# Tuning a minibinder against a GFA family protein

The target was a GFA family protein from Pseudomonadota, possibly a single domain of a longer chain. The site consisted mostly of loops, including a proline-rich C-terminal tail, along with a few strand residues. The binder was a helical minibinder of 75 residues.

Target sequence: MNANSNSETLNGGCLCGAVRYQLKPPLRPSIACHCGQCRRTSGHYVSATAVSRQNFTLTRSDGLKWYRSSARARRGFCRECGSSLFWSADARDTISIMSGTIDGKTGLRTAAHICVADKGDYYELNPSEPQYDAHEYPPPPDSLPINE

Starting binder: GEEEEIEEEVEEEVEEMSEKELQEAYPYILFNMDMNSPDFQELVEAAFESREAFKRALRRYLIKRRMRRLRRRRQ

Here is the predicted structure of the unmutated complex.
Amino acid sequence: MNANSNSETLNGGCLCGAVRYQLKPPLRPSIACHCGQCRRTSGHYVSATAVSRQNFTLTRSDGLKWYRSSARARRGFCRECGSSLFWSADARDTISIMSGTIDGKTGLRTAAHICVADKGDYYELNPSEPQYDAHEYPPPPDSLPINE
Amino acid sequence: GEEEEIEEEVEEEVEEMSEKELQEAYPYILFNMDMNSPDFQELVEAAFESREAFKRALRRYLIKRRMRRLRRRRQ
């Protein structure tokens, strides 16, 4: 096994086992989202990682239900136990996975907090972790010709 | 030549970036770059390490990108 083998599959699922999945690395680092929907679906805020859709596999979907949370996105959850699991924007080639639903050690680190303007008033954030007010990001600054 | 001009231009551009500009570049990397690419992995790892590591990785990435554009123009 070489040091660059990010091919080790991660497994996860809901509390009761009615929804199970596999993720094939690489995983985007975890993003903490403090928006109103994330607050209501979790009771706090959400930590989510992401993979390309080709690297996401449902291995058990008996309990999986999708809620259309906006015109452009759905949230996946387990209808049996209530676990919030997925966020899926129609136009993206990725699916977001609630980091806490991955089995065991995840290897994830929090890369940023987003939607901080909507943050609950009952907790503080680590000031060393980047914070952003908005759900979406503007184009890169003109001095940075990063046009992806 | 043009290659050296690219390297000097990028070095100056990144060195002149404000803290706000660096901070705003990061979410575009996180959300818009192909997470399967080696460039994504390198930039994100550097960002976790330090601000200076992130700037070094960004210089390498921008130079690489502009060199690819230069080579396409010459074809």
């Amino acid at each position: 096994m070489n040091a660059n083998s990010n091919s080790e599959t991660l497994n996860g699922g809901c509390l009761c086992g009615a929804v199970r999945y596999q993720l094939k690395p690489p995983l985007r680092p975890s993003i903490a989202c403090h928006c109103g929907q994330c607050r209501r679906t979790s009771g706090h805020y959400v930590s989510a990682t992401a993979v390309s859709r080709q690297n996401f596999t449902l291995t058990r979907s008996d309990g999986l239900k999708w809620y259309r949370s906006s015109a452009r996105a759905r949230r996946g959850f387990c209808r049996e136990c209530g676990s919030s699991l997925f966020w899926s924007a129609d136009a993206r080639d990725t699916i977001s996975i609630m980091s806490g639903t991955i089995d065991g050690k995840t290897g994830l680190r929090t890369a940023a907090h987003i939607c901080v303007a909507d943050k609950g008033d009952y907790y503080e954030l680590n000031p060393s972790e980047p914070q952003y007010d908005a759900h979406e990001y503007p184009p890169p600054p003109d001095s940075l010709p990063i046009n992806e | 030549g043009e290659e050296e001009e690219i390297e000097e231009e990028v070095e100056e551009e990144v060195e002149e970036m404000s803290e706000k500009e660096l901070q705003e570049a990061y979410p575009y990397i996180l959300f818009n770059m192909d997470m399967n690419s080696p460039d994504f992995q390198e930039l994100v790892e550097a960002a976790f390490e330090s601000r200076e590591a992130f700037k070094r990785a960004l210089r390498r990435y921008l130079i690489k990108r502009r060199m690819r554009r230069l080579r396409r123009r010459r074809q």

All structures and binding effects here came from predicted complexes, and none was measured. Each round applied swaps to the best design so far and was compared with it.

## The target's tail and the central patch

Round 1 tried Y28F in the binder's second helix, and the prediction was essentially unchanged. Tyr28 had rested on target Pro139 and Pro140, while the phenylalanine lay against Pro140 and Ile146. Either ring suits such a nonpolar surface, and the hydroxyl appeared dispensable. The starting design stayed in place.

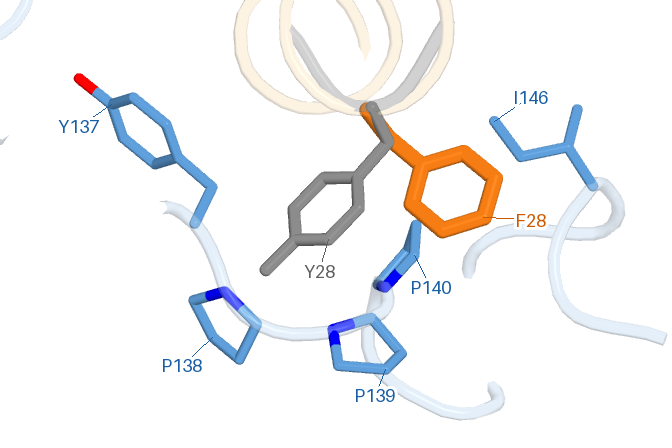
Y28F near target Pro139, Pro140 and Ile146, with the old side chain gray, the new one orange and target residues blue. Each close-up shows one of several predicted models, with close polar atoms joined by dashes; the text counts only contacts that most of the models share.

Round 2, L58P/Y61G in the fourth helix, came out far behind in the prediction. Binder Leu58 had touched target Ile146, Tyr61 had no consistent partner, and the variant could not be placed reliably. Proline and glycine both tend to destabilize helices, so either could have disturbed the fold.

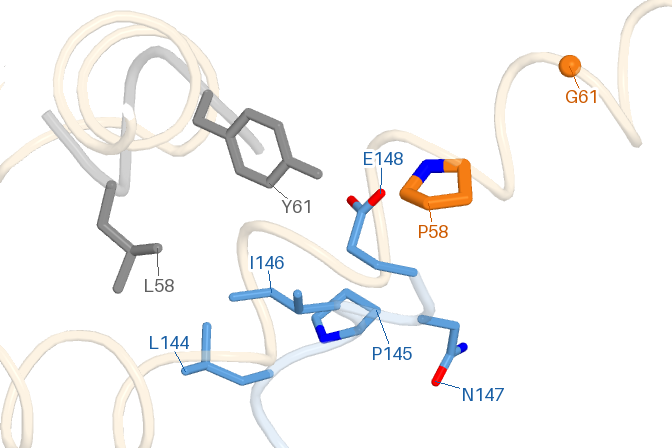
L58P/Y61G laid onto the earlier pose, beside target Leu144 through Glu148.

With L30W/M35E in round 3, the predicted effect was strongly negative. Binder Leu30 had met target Ala111, and Met35, in the following loop, had nestled among target Arg28, Ala50, Val51 and Thr94. No convincing binding mode remained. Tryptophan may have been too bulky, or glutamate too polar for a largely uncharged niche.

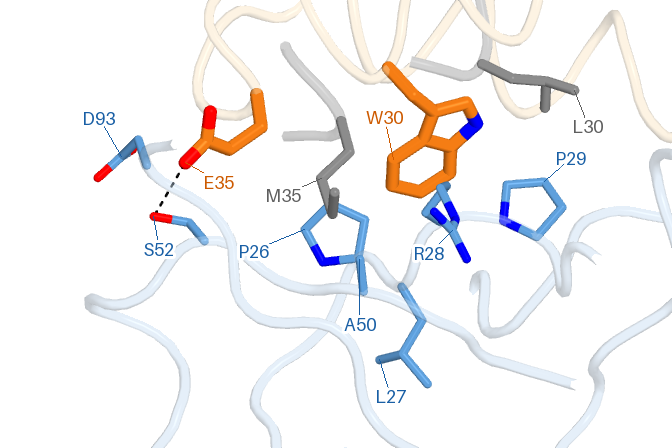
L30W/M35E with target Arg28, Pro29, Ala50 and Ser52.

Round 4 made L58V alone, and the design was predicted to bind far more weakly. Its position on the target became uncertain, a large effect that Leu58's contact with target Ile146 hardly explained. Valine is shorter and less favorable in helices, so the leucine may also have supported the binder's own structure.

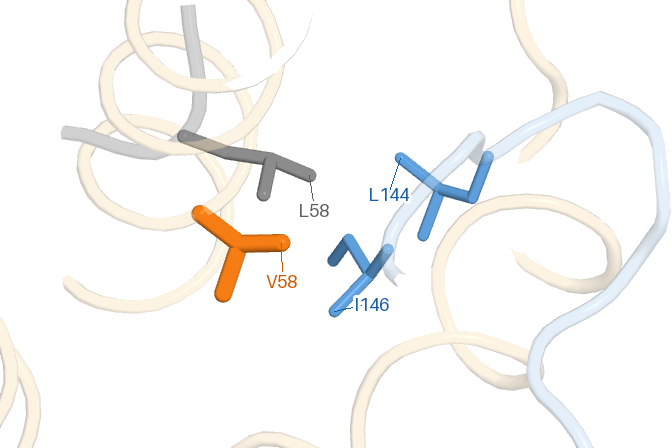
L58V superimposed on the earlier pose, with target Leu144 and Ile146.

Y61H/R66F, in round 5, fell far behind in the prediction. Binder Tyr61 had made no steady contact and Arg66 had only grazed target Pro145, yet the variant had no dependable placement. The contacts did not explain this result.

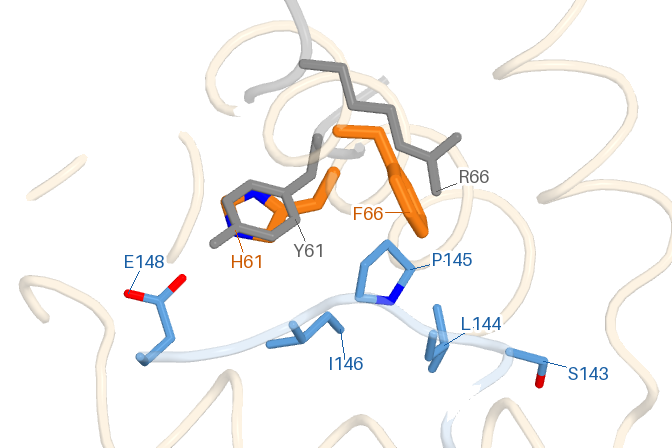
Y61H/R66F laid onto the earlier pose, near target Ser143, Pro145 and Ile146.

Round 6 tried Y28R, with a roughly neutral predicted effect. Arginine kept the contact with target Pro140 and exchanged Pro139 for Tyr137, presumably using its long nonpolar stem. Elsewhere, binder Asn32 reached target Pro139 and binder Arg65 formed a salt bridge with Asp142, while binder Leu62 left Pro145. The swap was not kept.

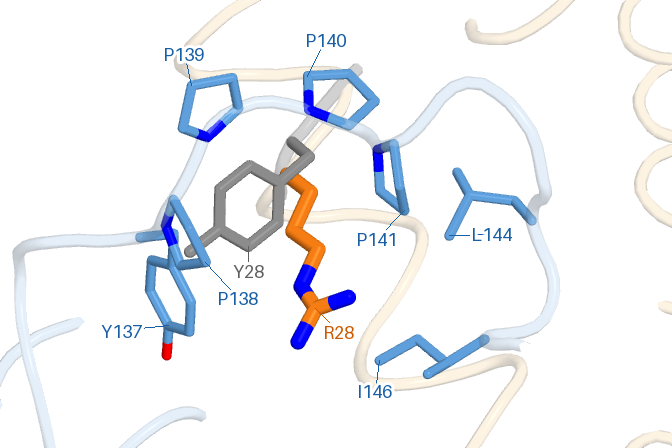
Y28R beside target Tyr137, Pro139 and Pro140.

In round 7, R65I in the fourth helix came out ahead in the prediction. Arg65 had only brushed target residues Pro145 through Glu148, whereas isoleucine settled against Pro145. A compact hydrophobic side chain probably suited the proline ring better than a flexible charged one. Binder Met33 also reached target Ile146, and binder Arg66 hydrogen-bonded to the backbone of target Ser143, although binder Glu45 lost its salt bridge to target Arg109. R65I was carried forward.

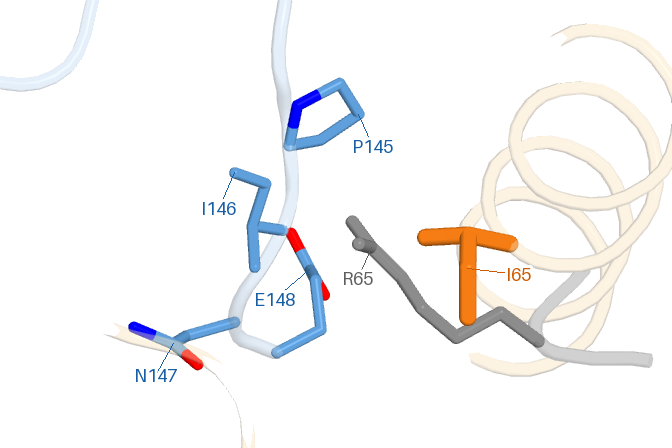
R65I with target Pro145, Ile146, Asn147 and Glu148.

## The surfaces around target Pro29 and Tyr132

Round 8 put E45N/F48Y into the third helix, and the predicted effect was strongly negative. Binder Glu45 had been touching target Met1, and Phe48 had sat among target Pro29, Arg109, Thr110 and Ala111. The variant found no reliable fit. Burying a hydroxyl could have been costly, but so could replacing glutamate with asparagine, a poorer helix former.

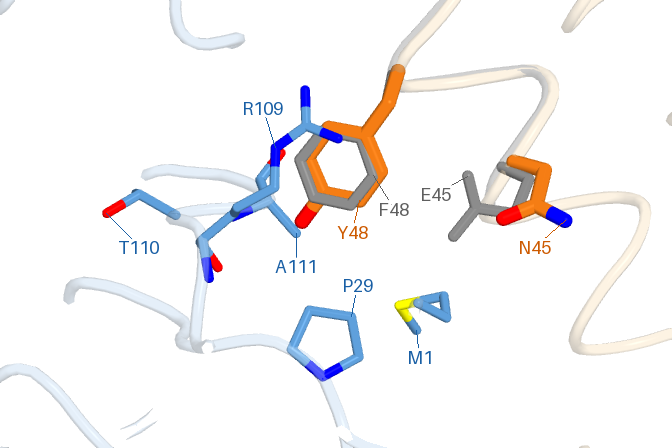
E45N/F48Y overlaid on the earlier pose, with target Pro29, Arg109, Thr110 and Ala111.

The round 9 variant, F40I/I65R, was predicted to bind much more weakly. Binder Phe40 had covered target Pro29 and Ile65 had covered target Pro145, but now the whole arrangement was uncertain. Arg65 had been tolerated in the starting design, which suggested that losing the Phe40 ring added to the cost of the reversion.

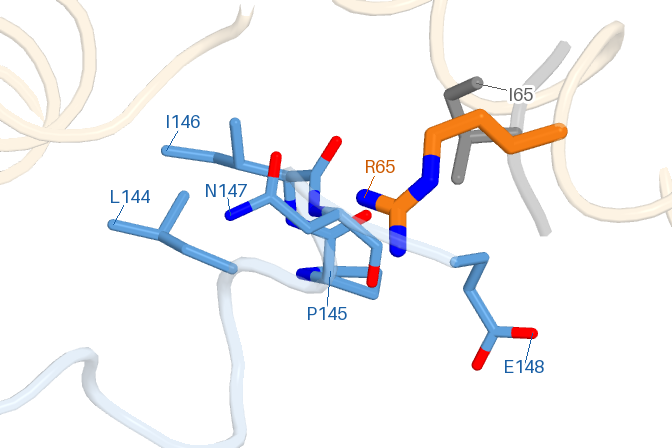
I65R laid onto the earlier pose, beside target Leu144 through Glu148.

Round 10 put Q23R/P27L into the second helix, and the predicted effect was positive. Arg23 retained the hydrogen bond from its backbone to target Tyr132, lay against that residue, and bonded to the backbone of target Gln131. Leu27 kept the proline's contact with Tyr132 and also reached target Pro138. Longer side chains and a more regular helix may both have helped, though the swaps were never separated.

Binder Tyr26 also gained a hydrogen bond to the backbone of target Ala111, and the Glu45 salt bridge returned. Binder Tyr28 lost a contact with target Pro138, and binder Arg66 its bond to Ser143. Both swaps joined R65I in the best design so far.

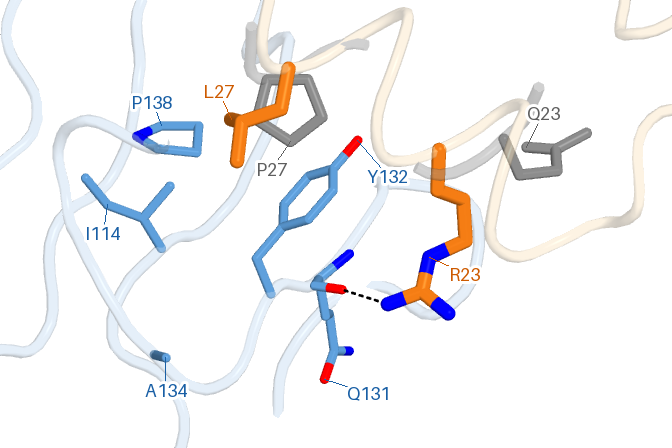
Q23R/P27L with target Gln131, Tyr132 and Pro138.

F40W/F48I, in round 11, came out far behind in the prediction. Both binder phenylalanines had touched target Pro29, with Phe40 also reaching Met1 and Phe48 spanning Arg109 to Ala111. No trustworthy complex emerged. Enlarging one ring while removing the other may have spoiled the fit around the proline.

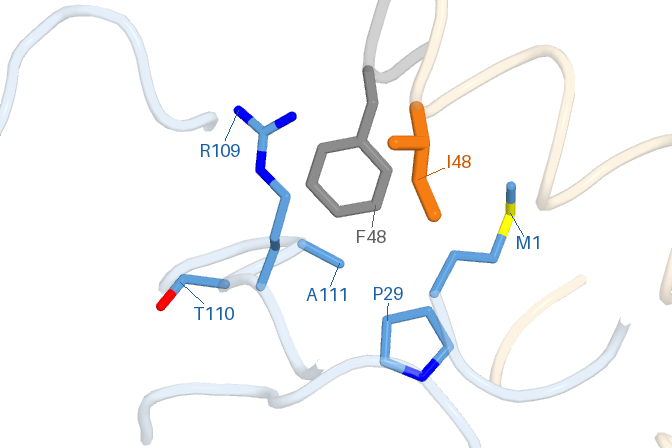
F48I near target Pro29, Arg109, Thr110 and Ala111.

For L30F/N36H in round 12, the predicted effect was sharply negative. Binder Leu30 had fitted against target Ile31 and Ala111, while Asn36 had touched target Pro26 and hydrogen-bonded to Ser52. The variant's placement was unresolved. Both swaps introduced rigid rings, so crowding at either site was plausible.

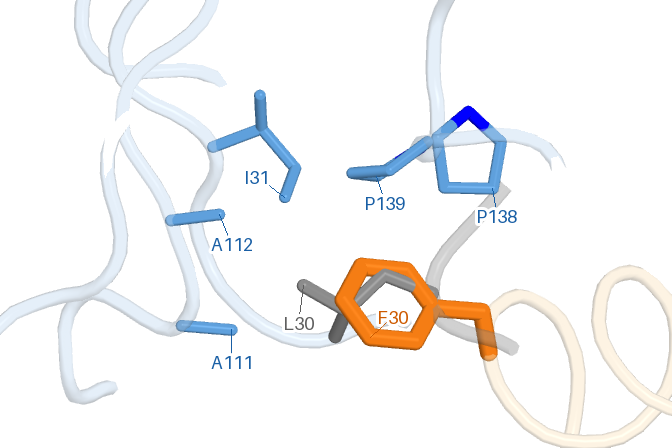
L30F with target Ile31, Ala111 and Ala112.

Round 13, F40M/Q41A, was predicted to bind more weakly. Met40 gave up the phenylalanine's contacts with target Met1 and Pro29 and merely skimmed Arg28, while Ala41 lost the glutamine's contact with Met1. This fitted the idea that Pro29 favors a flat aromatic face, although Q41A may have contributed.

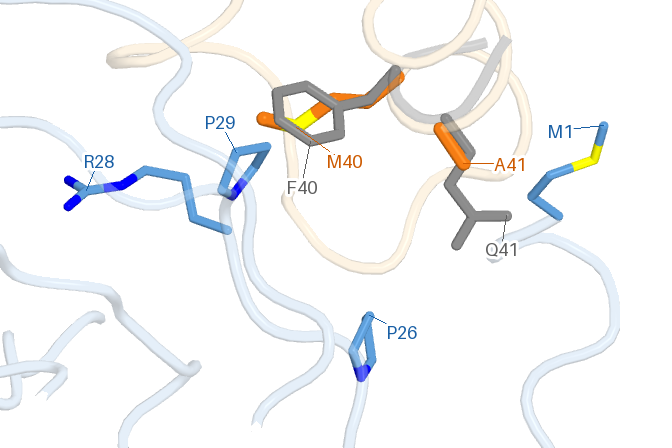
F40M/Q41A with target Met1, Pro26, Arg28 and Pro29.

## The binder's central loop and its neighbors

In round 14, F31M/N36E was predicted to bind more tightly. Binder Met31 kept the backbone hydrogen bond to target Arg92 and the contact with Glu136, but lost the ring's packing against target Ile31, Ile114 and Tyr137. Binder Glu36 preserved the contacts with target Pro26 and Ser52 and added hydrogen bonds to Gln54 and Asn55. Its longer reach and carboxylate plausibly suited these polar side chains, but neither swap was tested alone.

Farther away, binder Met17 regained target Leu144, and binder Tyr28 both touched and hydrogen-bonded to target Asn147. Both swaps were carried forward.

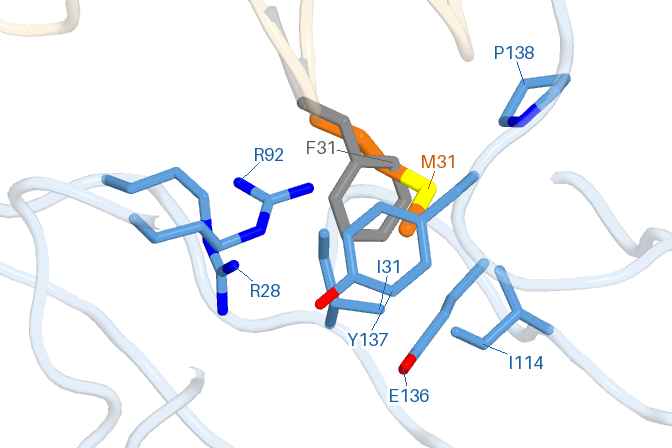
F31M among target Ile31, Arg92, Ile114, Glu136 and Tyr137.

Round 15 tried E36L/F40D, which landed far behind in the prediction. Leu36 still touched target Ser52 and Gln54, but its side chain could not hydrogen-bond to them. Asp40 lost hold of target Pro29, and binder Met35 slipped off target Ala50. The chemistry seemed mismatched at both sites, with a greasy residue at the polar patch and a charge at the nonpolar one.

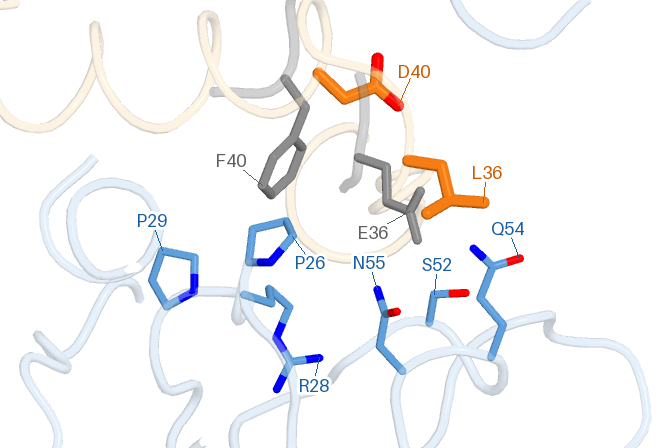
E36L/F40D with target Pro29, Ser52, Gln54 and Asn55.

M31Q alone, in round 16, had a strongly negative predicted effect. Glutamine lost the backbone bond to target Arg92 and the packing against Glu136, making only glancing contacts nearby. Binder Met17 and Tyr28 let go of target Leu144 and Asn147, respectively, and a new salt bridge from binder Arg72 to target Glu148 did not compensate. Since glutamine is close to methionine in size and phenylalanine had also been accommodated, polarity was the likely problem.

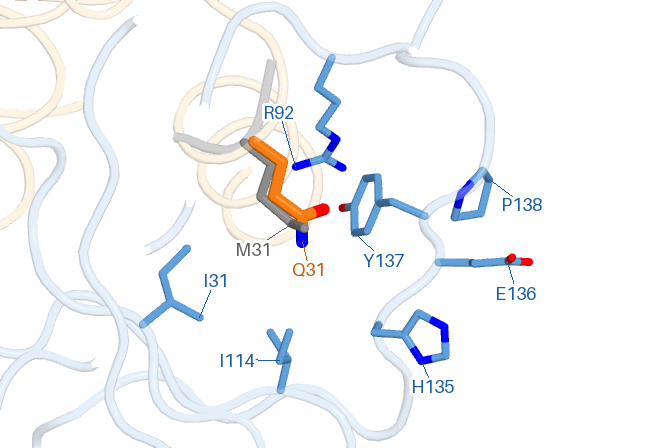
M31Q near target Ile31, Arg92, Ile114 and Glu136.

## Target Ala111 and the tail

Round 17, Y26R/I65V, came out about level in the prediction. Arg26 kept the hydrogen bond to the backbone of target Ala111 without the tyrosine's packing, and Val65 touched target Pro145 where isoleucine had by then met Ile146 and Glu148. Binder Glu24 and Leu27 gained target Tyr137, with Leu27 also reaching Ile114, while the Met17 contact with target Leu144 and the Tyr28 contacts with Asn147 disappeared. Gains and losses apparently balanced, and neither swap was kept.

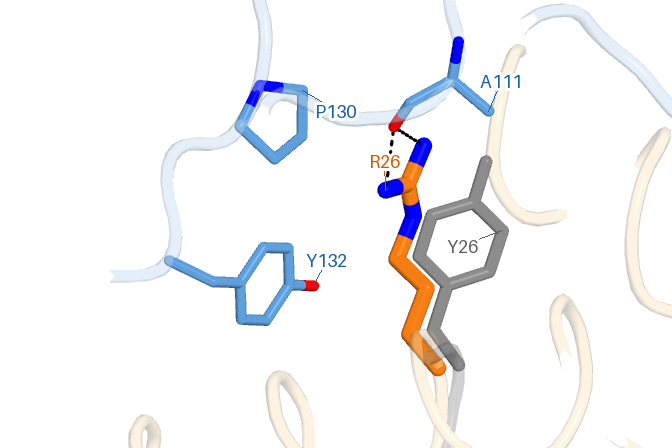
Y26R with target Ala111, Pro130 and Tyr132.

Y28W/Y61V, in round 18, left predicted binding about the same. Trp28 held target Pro140 and Ile146 but lost Pro139 and Asn147, and Val61 gave up the tyrosine's packing on Ile146 and its bond to that residue's backbone. Binder Arg72 paired with target Glu148, while binder Leu30 left target Ile31. Neither tyrosine appeared essential, and the best design so far was retained.

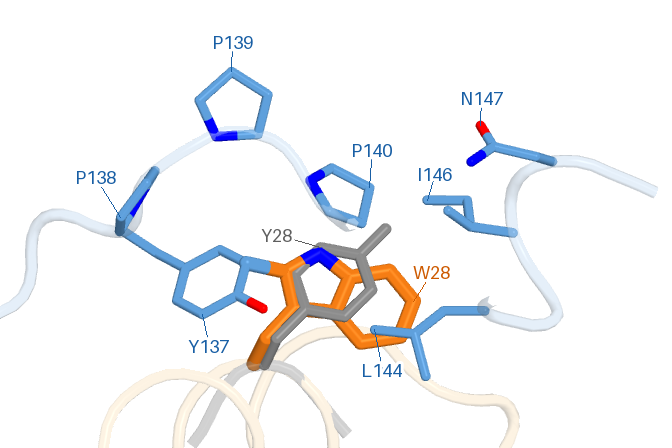
Y28W beside target Pro139, Pro140, Ile146 and Asn147.

## The interface as a whole

The best design overall came from round 14 and carried Q23R/P27L/F31M/N36E/R65I. It came out far ahead of the start in the prediction, with a confidently modelled interface.

Final binder: GEEEEIEEEVEEEVEEMSEKELREAYLYILMNMDMESPDFQELVEAAFESREAFKRALRRYLIKIRMRRLRRRRQ

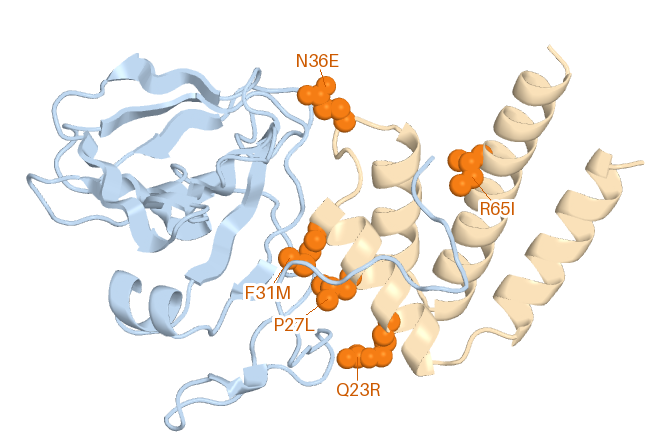
The final complex, with the target pale blue, the binder pale orange and side chains that differ from the start as orange spheres.

The predictions favored a hydrophobic center on the binder: Phe40 and Phe48 around target Pro29, Leu30 against target Ile31 and Ala111, and Met35 beside target Ala50 and Val51. The evidence for these came from paired swaps. Single swaps more directly supported methionine over glutamine at binder position 31, leucine over valine at 58, and isoleucine over arginine at 65.

Around that center, they favored binder Arg23 with Leu27 at target Tyr132, and a hydrogen-bonding Glu36, introduced with Met31, facing target Ser52, Gln54 and Asn55. Binder position 28 accepted varied large side chains, and 26 and 61 showed some latitude. The predictions argued against replacing Phe40 or Phe48, putting aromatic bulk at 30, making 31 or 35 polar, making 36 greasy, or placing helix breakers in the fourth helix.